# Reading an antibody interface with GrlR

The target is GrlR, a negative regulator of the type III secretion system in Enterobacterales.

Target sequence: MKNGLYAVNFRSNNQDYGSGIVSVNNDAVNGGDFGFYYQGKFSGNQIKLSVRQFNSNAQSVFGPLNNFHLILSISDEGNNGYLLEGHVAENASFRLQVTAKKVADLTC

Starting antibody Fv: VH: EVQLVQSGAEVKKPGSSVKVSCKASGGTFSNSKISWVRQAPGQGLEWMGAIKVMYGTTNYAQKFQGRVTITADESTSTAYMELSSLRSEDTAVYYCARRDIYIPDLYYWGQGTLVTVSS VL: NFMLTQPHSVSESPGKTVTISCTRSSGNIDFFNVQWYQQRPGSAPTTVIYENNKRPSGVPDRFSGSIDSSSNSASLTISGLKTEDEADYYCQSGSIYVPGKIFGGGTKLTVL

Folding the sequences together gives this model.
Amino acid sequence: MKNGLYAVNFRSNNQDYGSGIVSVNNDAVNGGDFGFYYQGKFSGNQIKLSVRQFNSNAQSVFGPLNNFHLILSISDEGNNGYLLEGHVAENASFRLQVTAKKVADLTC
Amino acid sequence: EVQLVQSGAEVKKPGSSVKVSCKASGGTFSNSKISWVRQAPGQGLEWMGAIKVMYGTTNYAQKFQGRVTITADESTSTAYMELSSLRSEDTAVYYCARRDIYIPDLYYWGQGTLVTVSS
Amino acid sequence: NFMLTQPHSVSESPGKTVTISCTRSSGNIDFFNVQWYQQRPGSAPTTVIYENNKRPSGVPDRFSGSIDSSSNSASLTISGLKTEDEADYYCQSGSIYVPGKIFGGGTKLTVL
């Protein structure tokens, strides 16, 4: 995944929808939304992304889950866009698709 | 117990606006996602948009972008859908639907609100 | 960007079994969960199947849902048909590229 600041949109297999912002710097991914923050590092085309609740009233796209890991595989969609697909590491029945579009270069 | 009670039927003229209310009871309203779905006479179900109450964030179907506004009032546990620049083809029953907090695919529906747009 | 195609109508006799299909035009049917809604005339929709094959409390076990990945379709099966099952039935799914809920066109079930 190229370095940059990305707008992400994500949707669970339960059809809940969310959005956020992530930075990507040398395969390191850091970001968040209004209720959760995310951290991980790519290994090849795969990332294990930690998702942590910081707003105790926020609901994830998986309902009651508030602390979990995502196992995601990435594919290039062209035009600085990526599609990611995977599942919650702790329960593979929870699945997720993510679109990521680069919106800016990183400042450092 | 989750219940949704909608405002009464309305008759509107073309070019005006309508604002339909949806009062929720049961559960914690701030954790709600409220969707709005309409059904024209003899037609299928058409999703219009939704609000996540906690964040105030909205998503709208492209067809309604610019004409629909969905809001929520936590103090009254009430969601609203306002549709502007009404046309005769907006004549429909408008439903609100609230997801279960523990089963996100399971939605509970209001009774519906008939909006008739006639000249 | 995708459609859910249902037969316009189906009919069957009381006590028999009917299956209503829901075919997805693009993307995989088995990624996003499929819901089925029943709508009796003059009433709001109610959920009869969620998460492909689960029944809400109070829905009889003669209602079942299934997914067929090879035909890219979902099915609602109603066994032991009763006259009270006469209704419109809608499938529902989603996509990463389109917000919200995408409904099938609906199927009118007649019990004769």

All structures and binding outcomes described here are computational predictions, made in silico rather than measured.

## CDR-L1 and the third loops

What does H:I101→T + L:F31→L do to the starting design, our first reference? (H: and L: mark the heavy and light chains, each numbered sequentially; unprefixed residues are GrlR's.) The calculation strongly disfavors it. H:I101, in CDR-H3, has no lasting contact with GrlR, whereas L:F31, in CDR-L1, rests against N13, E85, R95, L96 and Q97. The mutant cannot be placed reliably on the target. The lost ring is the natural suspect, but a double mutant cannot settle that.

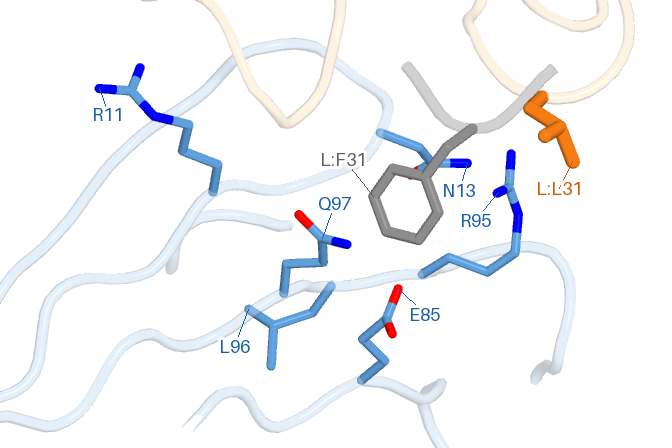
L:F31→L beside R11, N13, E85, R95, L96 and Q97, with the old side chain gray, the new one orange and target residues blue. Dashes in these pictures mark polar contacts in a single prediction; a bond that most other predictions lack is treated as absent in the text.

How does a much larger side chain fare in CDR-L3, with L:P99→W? The calculation is indifferent. Proline only grazes R11, while tryptophan lies against Y17. The added contact brings no predicted advantage, so proline stays.

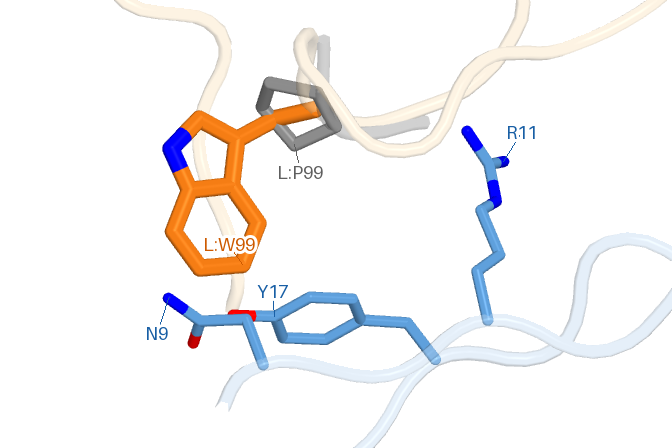
L:P99→W near target residues N9, R11 and Y17.

And if the neighboring side chain is removed, with L:V98→G? Little change is expected. Valine's backbone hydrogen bond to R11 gives way to a glancing approach to R11 and Y17. Elsewhere, contacts form with Q59 and P64 while others with S12, N14 and E85 lapse, perhaps an even trade. The reference is unchanged.

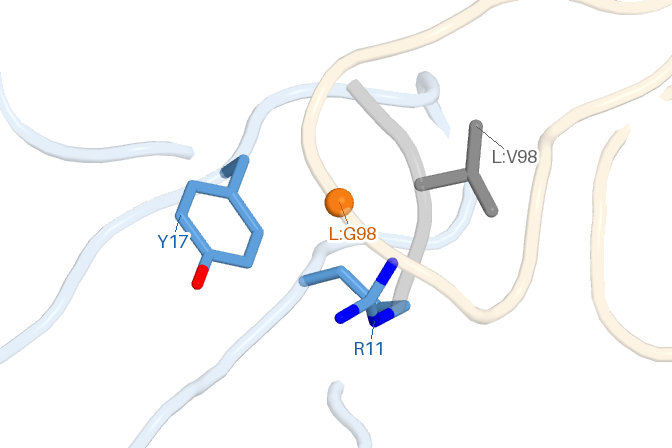
L:V98→G near R11 and Y17, with the old binder laid onto the new pose.

What about a positive charge in CDR-L1, L:N28→R? This is expected to help. Asparagine has no consistent partner, but the longer arginine reaches E85 and forms a salt bridge. It also comes near the positive R95, so the attraction presumably outweighs the repulsion. This mutant becomes the reference.

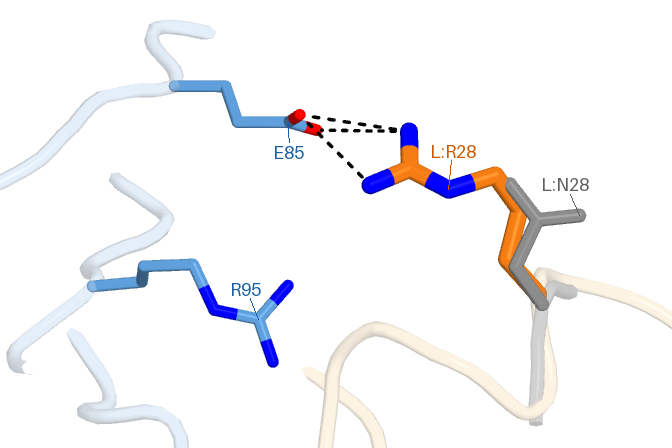
L:N28→R with target residues E85 and R95.

## Position 31 and its surroundings

Suppose both first loops change, with H:N31→S + L:F31→K? The pair is expected to hurt badly. In the reference, H:N31 hydrogen-bonds to Q59 through both backbone and side chain, and L:F31 adds a backbone hydrogen bond with R95 to its ring contacts. No dependable arrangement emerges for the mutant. Lysine near R95 could be repelled, though neither mutation is isolated here.

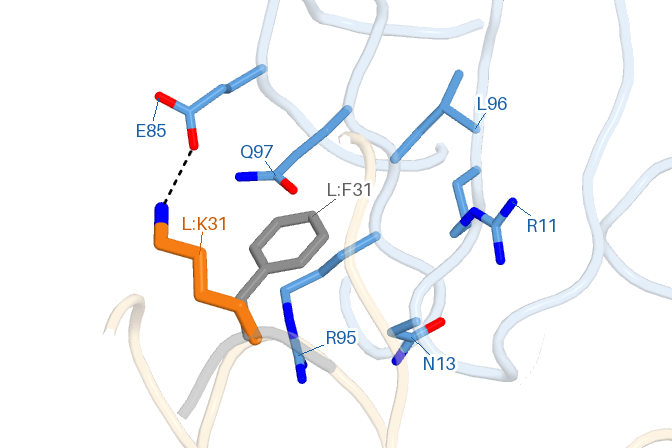
L:F31→K among R11, N13, E85, R95, L96 and Q97.

What does L:F31→L do by itself? It is strongly disfavored. The ring's seat against N13, E85 and R95 to Q97 is replaced by an uncertain complex, so this mutation alone could account for the first mutant's result. Leucine is hydrophobic too, but its branched shape may be a poor substitute for a flat ring lying across long polar side chains.

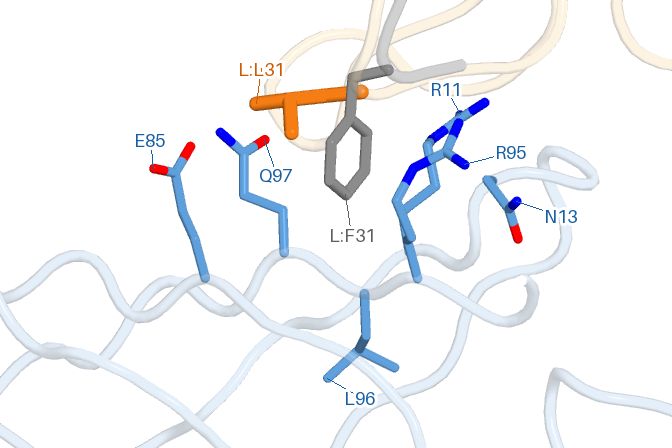
L:F31→L facing R11, N13, E85 and the R95 to Q97 stretch.

Does an aromatic residue elsewhere alter the picture, in L:F31→L + L:G100→Y? This mutant also falls far below the reference in the calculation. L:G100, in CDR-L3, normally hydrogen-bonds to R11 through its backbone, but the mutant's contacts are too uncertain to read. Tyrosine evidently offers no rescue, and its own effect is hidden by the leucine's.

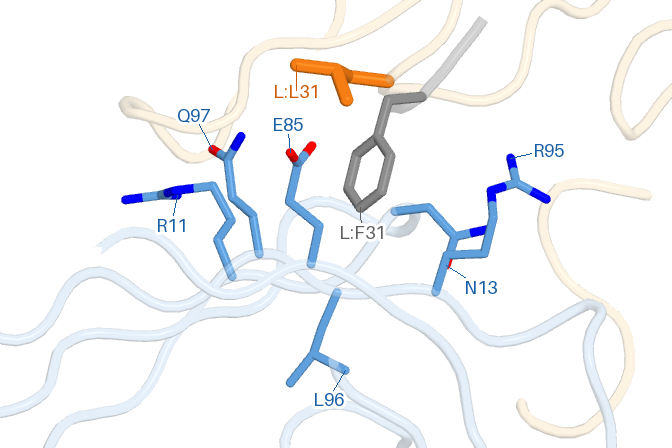
The L:F31→L mutation of this pair, with R11, N13, E85, R95, L96 and Q97.

What happens when proline enters CDR-H2, with H:V53→P? The predicted effect is neutral. Neither residue keeps contact with GrlR, and the loop seems to accommodate proline's restricted backbone. The reference retains valine.

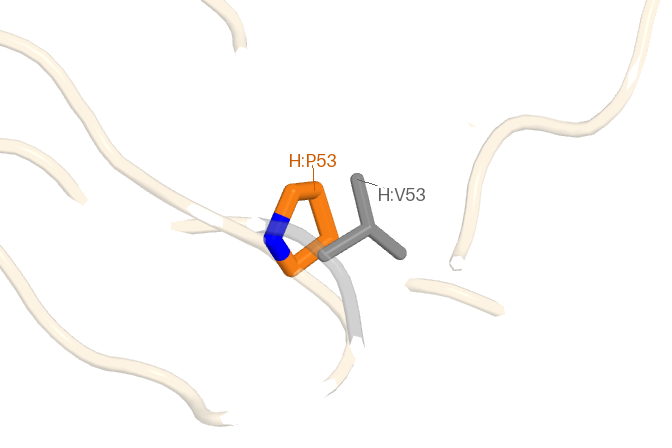
H:V53→P, with no target residue close enough to be drawn.

How does a negative charge fare in CDR-L1, with L:F31→E? The calculation disfavors it. Glutamate forms a salt bridge with R95 but gives up the ring's broad contact. H:P104 and H:D105 also leave N14, and H:Y55 loses its hydrogen bond to Q59, although H:K52 settles against Y17. A matched charge apparently does not repay these losses.

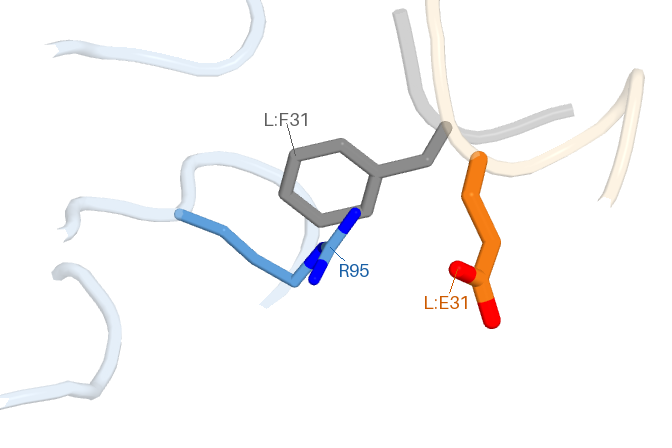
L:F31→E beside R95, with the old binder laid onto the new pose.

## Around GrlR's R11 to Y17 segment

What follows from removing a charge in CDR-H3, with H:D105→T? It is expected to hurt. Both side chains touch N14, so the local contact does not explain the result. Farther away, H:Y55 gains contacts with N57 and A58, while H:K52 loses its salt bridge to D16. That indirect loss may be the cost.

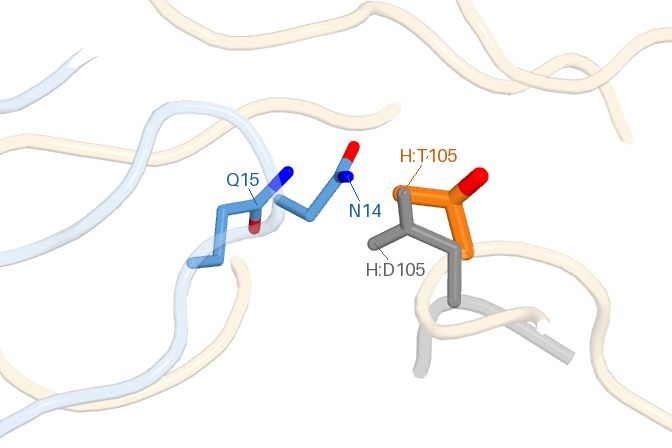
H:D105→T next to N14 and Q15.

What if a CDR-L3 glycine acquires a side chain, L:G94→V? The calculation favors this. Glycine offers only a backbone hydrogen bond to Q15, whereas valine nestles against R11 and Q15. L:Q35 and L:K101 gain hydrogen bonds to Q15, though L:F31 and L:F32 draw away from N13 and H:Y55 loses its bond to Q59. Valine plausibly fills spare room beside the carbon stems of R11 and Q15. It joins L:R28 in the reference.

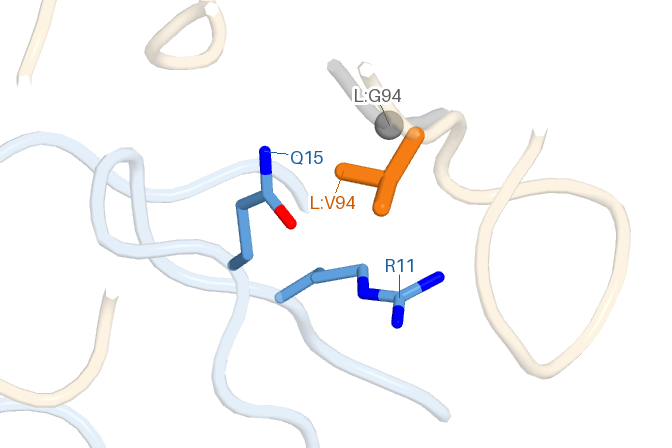
L:G94→V with R11 and Q15.

How does the loop take trimming in two places, L:I96→V + L:V98→G? The pair is expected to help, and both are carried forward. L:V96 keeps isoleucine's contacts with target F10, R11, Q97, V98 and T99, and L:G98 keeps the backbone bond to R11. L:P99 now meets Y17 and H:Y55 regains Q59; against that, H:N59 leaves Y17, L:N33 loses a bond to N14, and L:K101 nears the like-charged R11. The loop may simply seat better. L:V98→G was neutral in an earlier background, but neither mutation is tested alone in this one.

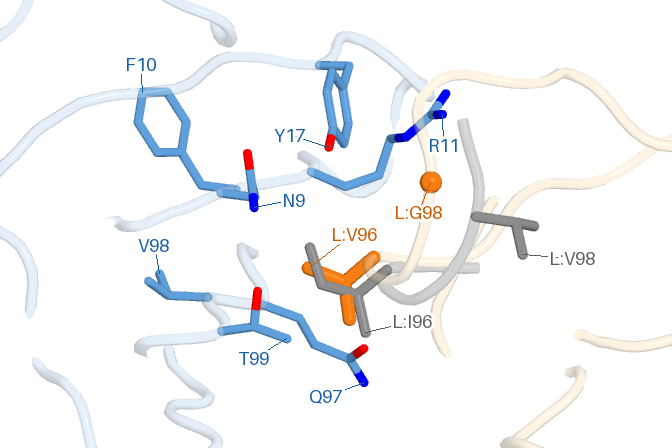
L:I96→V + L:V98→G with target N9, F10, R11, Y17, Q97, V98 and T99.

And adding bulk to that loop, with L:V96→L + L:G100→W? This is disfavored. Leucine keeps valine's other partners but loses R11, while tryptophan preserves glycine's backbone bond to R11. L:Y97 loses its hydrogen bond to E77, and the retreat of L:K101 from R11 does not appear to compensate. The larger residues may displace the loop, but their effects cannot be separated.

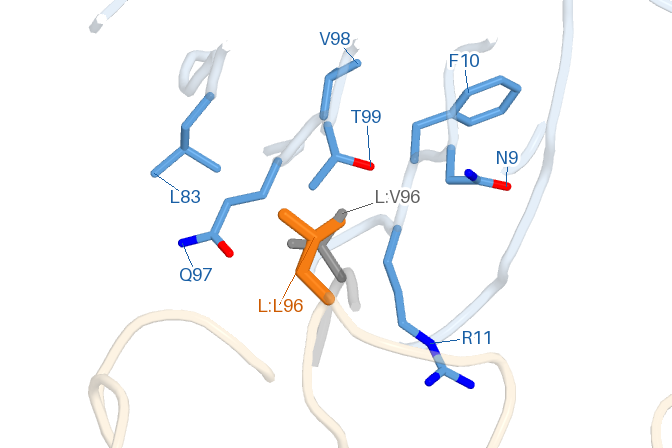
L:V96→L with target N9, F10, R11, L83, Q97, V98 and T99.

What would an acid do in CDR-L3, with L:V94→D? It is expected to hurt a great deal. Aspartate stays against R11 and even forms a salt bridge with it, but valine's contact with Q15 disappears, as does the H:Y55 bond to Q59. Stripping water from a carboxylate in a snug site may cost more than the bridge returns, which would fit valine leading both glycine and aspartate.

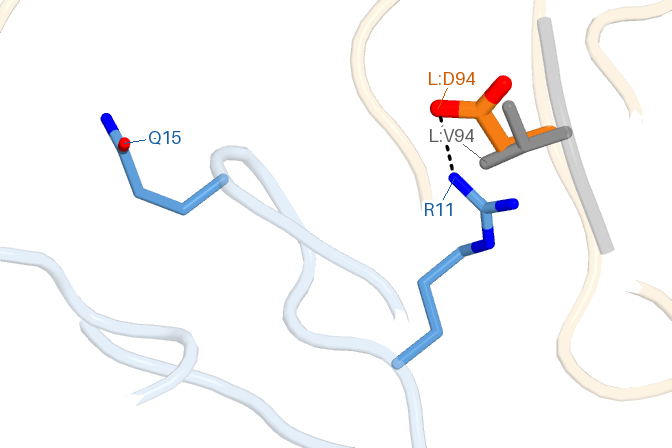
L:V94→D alongside R11 and Q15.

## The heavy-chain side

What comes of cutting a CDR-H2 ring back to a methyl group, H:Y55→A? The calculation sees little difference. Tyrosine leans on A58 and hydrogen-bonds to the backbone of Q59, while alanine merely brushes F34 and N57. The tyrosine stays, though its contacts seem to contribute little.

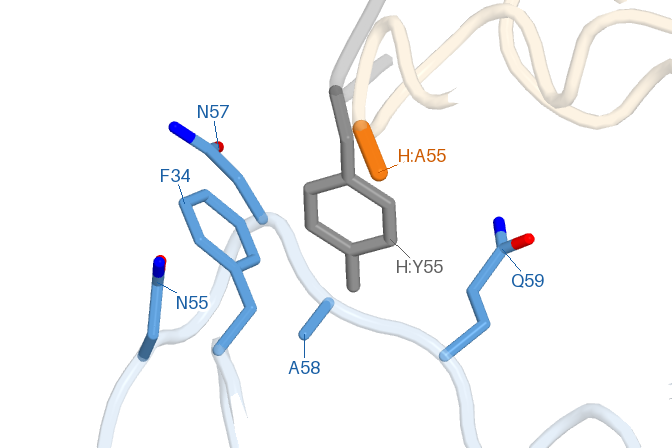
H:Y55→A near F34, N55, N57, A58 and Q59.

Suppose CDR-H1 loses a positive charge and CDR-L3 gains one, in H:K33→Y + L:Q92→R? The mutant is strongly disfavored. Lysine's salt bridge to D16 vanishes, tyrosine finds no stable partner, and H:K52 loses its own bridge to D16. L:R92 hydrogen-bonds to Q15 as glutamine does, and L:N33 gains a bond to N14. Reduced charge pairing at D16 is the likelier cause, but the arginine may share the blame.

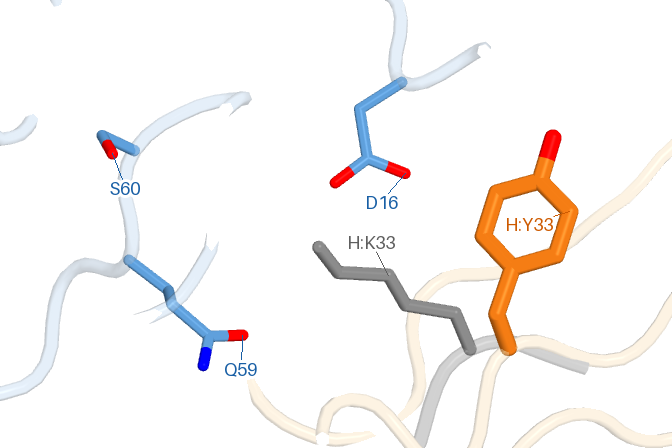
H:K33→Y with D16, Q59 and S60.

## The light-chain loops

How does a ring fare in place of glycine in CDR-L3, with L:G98→F? No real change is predicted, and glycine stays. Both residues hydrogen-bond to R11 through the backbone. With valine, glycine and phenylalanine all tolerated, the side chain here seems to matter little.

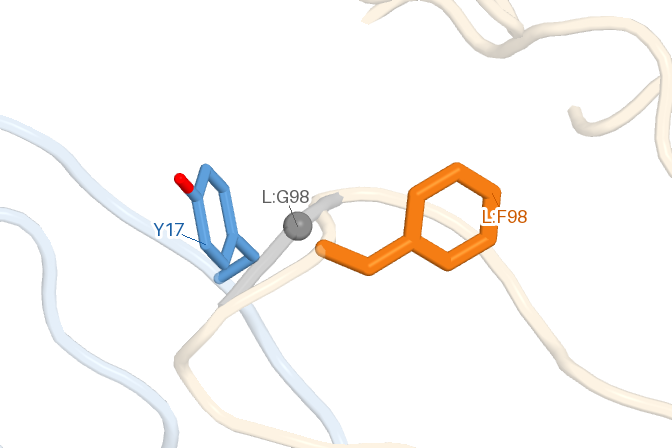
L:G98→F near target residue Y17.

What about an uncharged polar residue in CDR-L1, L:F31→Q? It is expected to hurt. Glutamine touches only Q97, giving up E85, L96 and both the side-chain contact and backbone bond with R95. Every replacement tried here trails phenylalanine, suggesting that the broad ring matters. The contacts do not explain why glutamine and glutamate cost less than leucine.

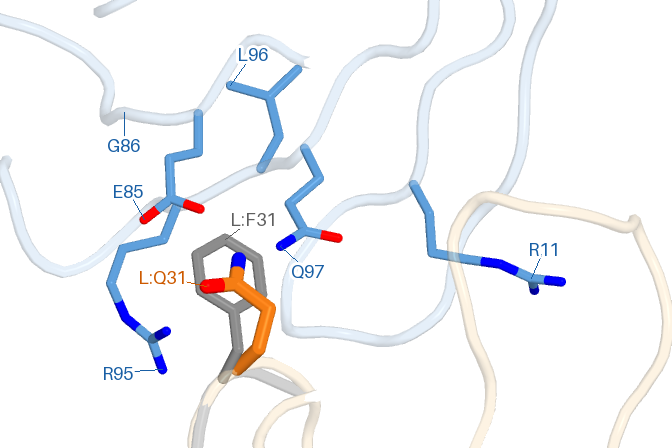
L:F31→Q among R11, E85, G86, R95, L96 and Q97.

## The whole interface

The best design overall carries L:N28→R + L:G94→V + L:I96→V + L:V98→G. The calculation favors it over the start by a wide margin and models its interface with confidence.

Final sequence: VH: EVQLVQSGAEVKKPGSSVKVSCKASGGTFSNSKISWVRQAPGQGLEWMGAIKVMYGTTNYAQKFQGRVTITADESTSTAYMELSSLRSEDTAVYYCARRDIYIPDLYYWGQGTLVTVSS VL: NFMLTQPHSVSESPGKTVTISCTRSSGRIDFFNVQWYQQRPGSAPTTVIYENNKRPSGVPDRFSGSIDSSSNSASLTISGLKTEDEADYYCQSVSVYGPGKIFGGGTKLTVL

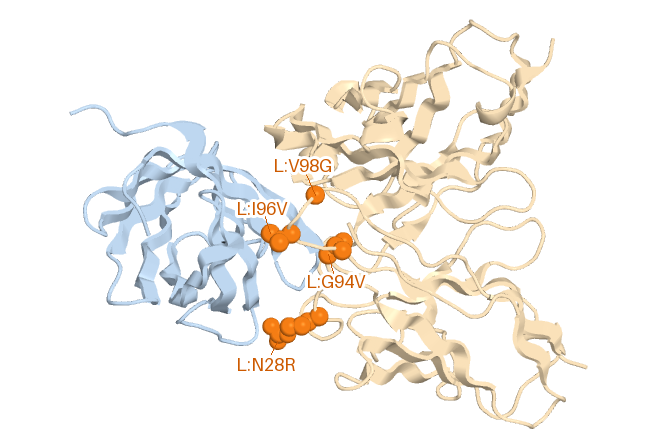
The final complex, with GrlR pale blue, the binder pale orange and side chains that differ from the start as orange spheres.

So what does GrlR want from a binder? On the light chain, the predictions favor phenylalanine at L:31, spread across E85 and R95 to Q97, and a long positive side chain at L:28 to reach E85. They favor compact hydrophobic residues in CDR-L3: valine at L:94 against R11 and Q15, and valine at L:96, tested together with L:G98, against F10, R11 and Q97 to T99. That loop's backbone holds R11, while L:Y97 hydrogen-bonds to E77.

On the heavy chain, the favored designs surround D16 with the positive charges of H:K33, H:K52 and H:R99, and keep aspartate at H:105. Positions H:53, H:55, L:98 and L:99 tolerate the substitutions tried.

The predictions argue against replacing the L:31 ring, placing an acid at L:94, enlarging L:96 and L:100 together, or disturbing the charges around D16. A new salt bridge is expected to help where it adds to the existing fit, as at L:28, but not where it comes at the expense of close nonpolar contact, as at L:31 and L:94.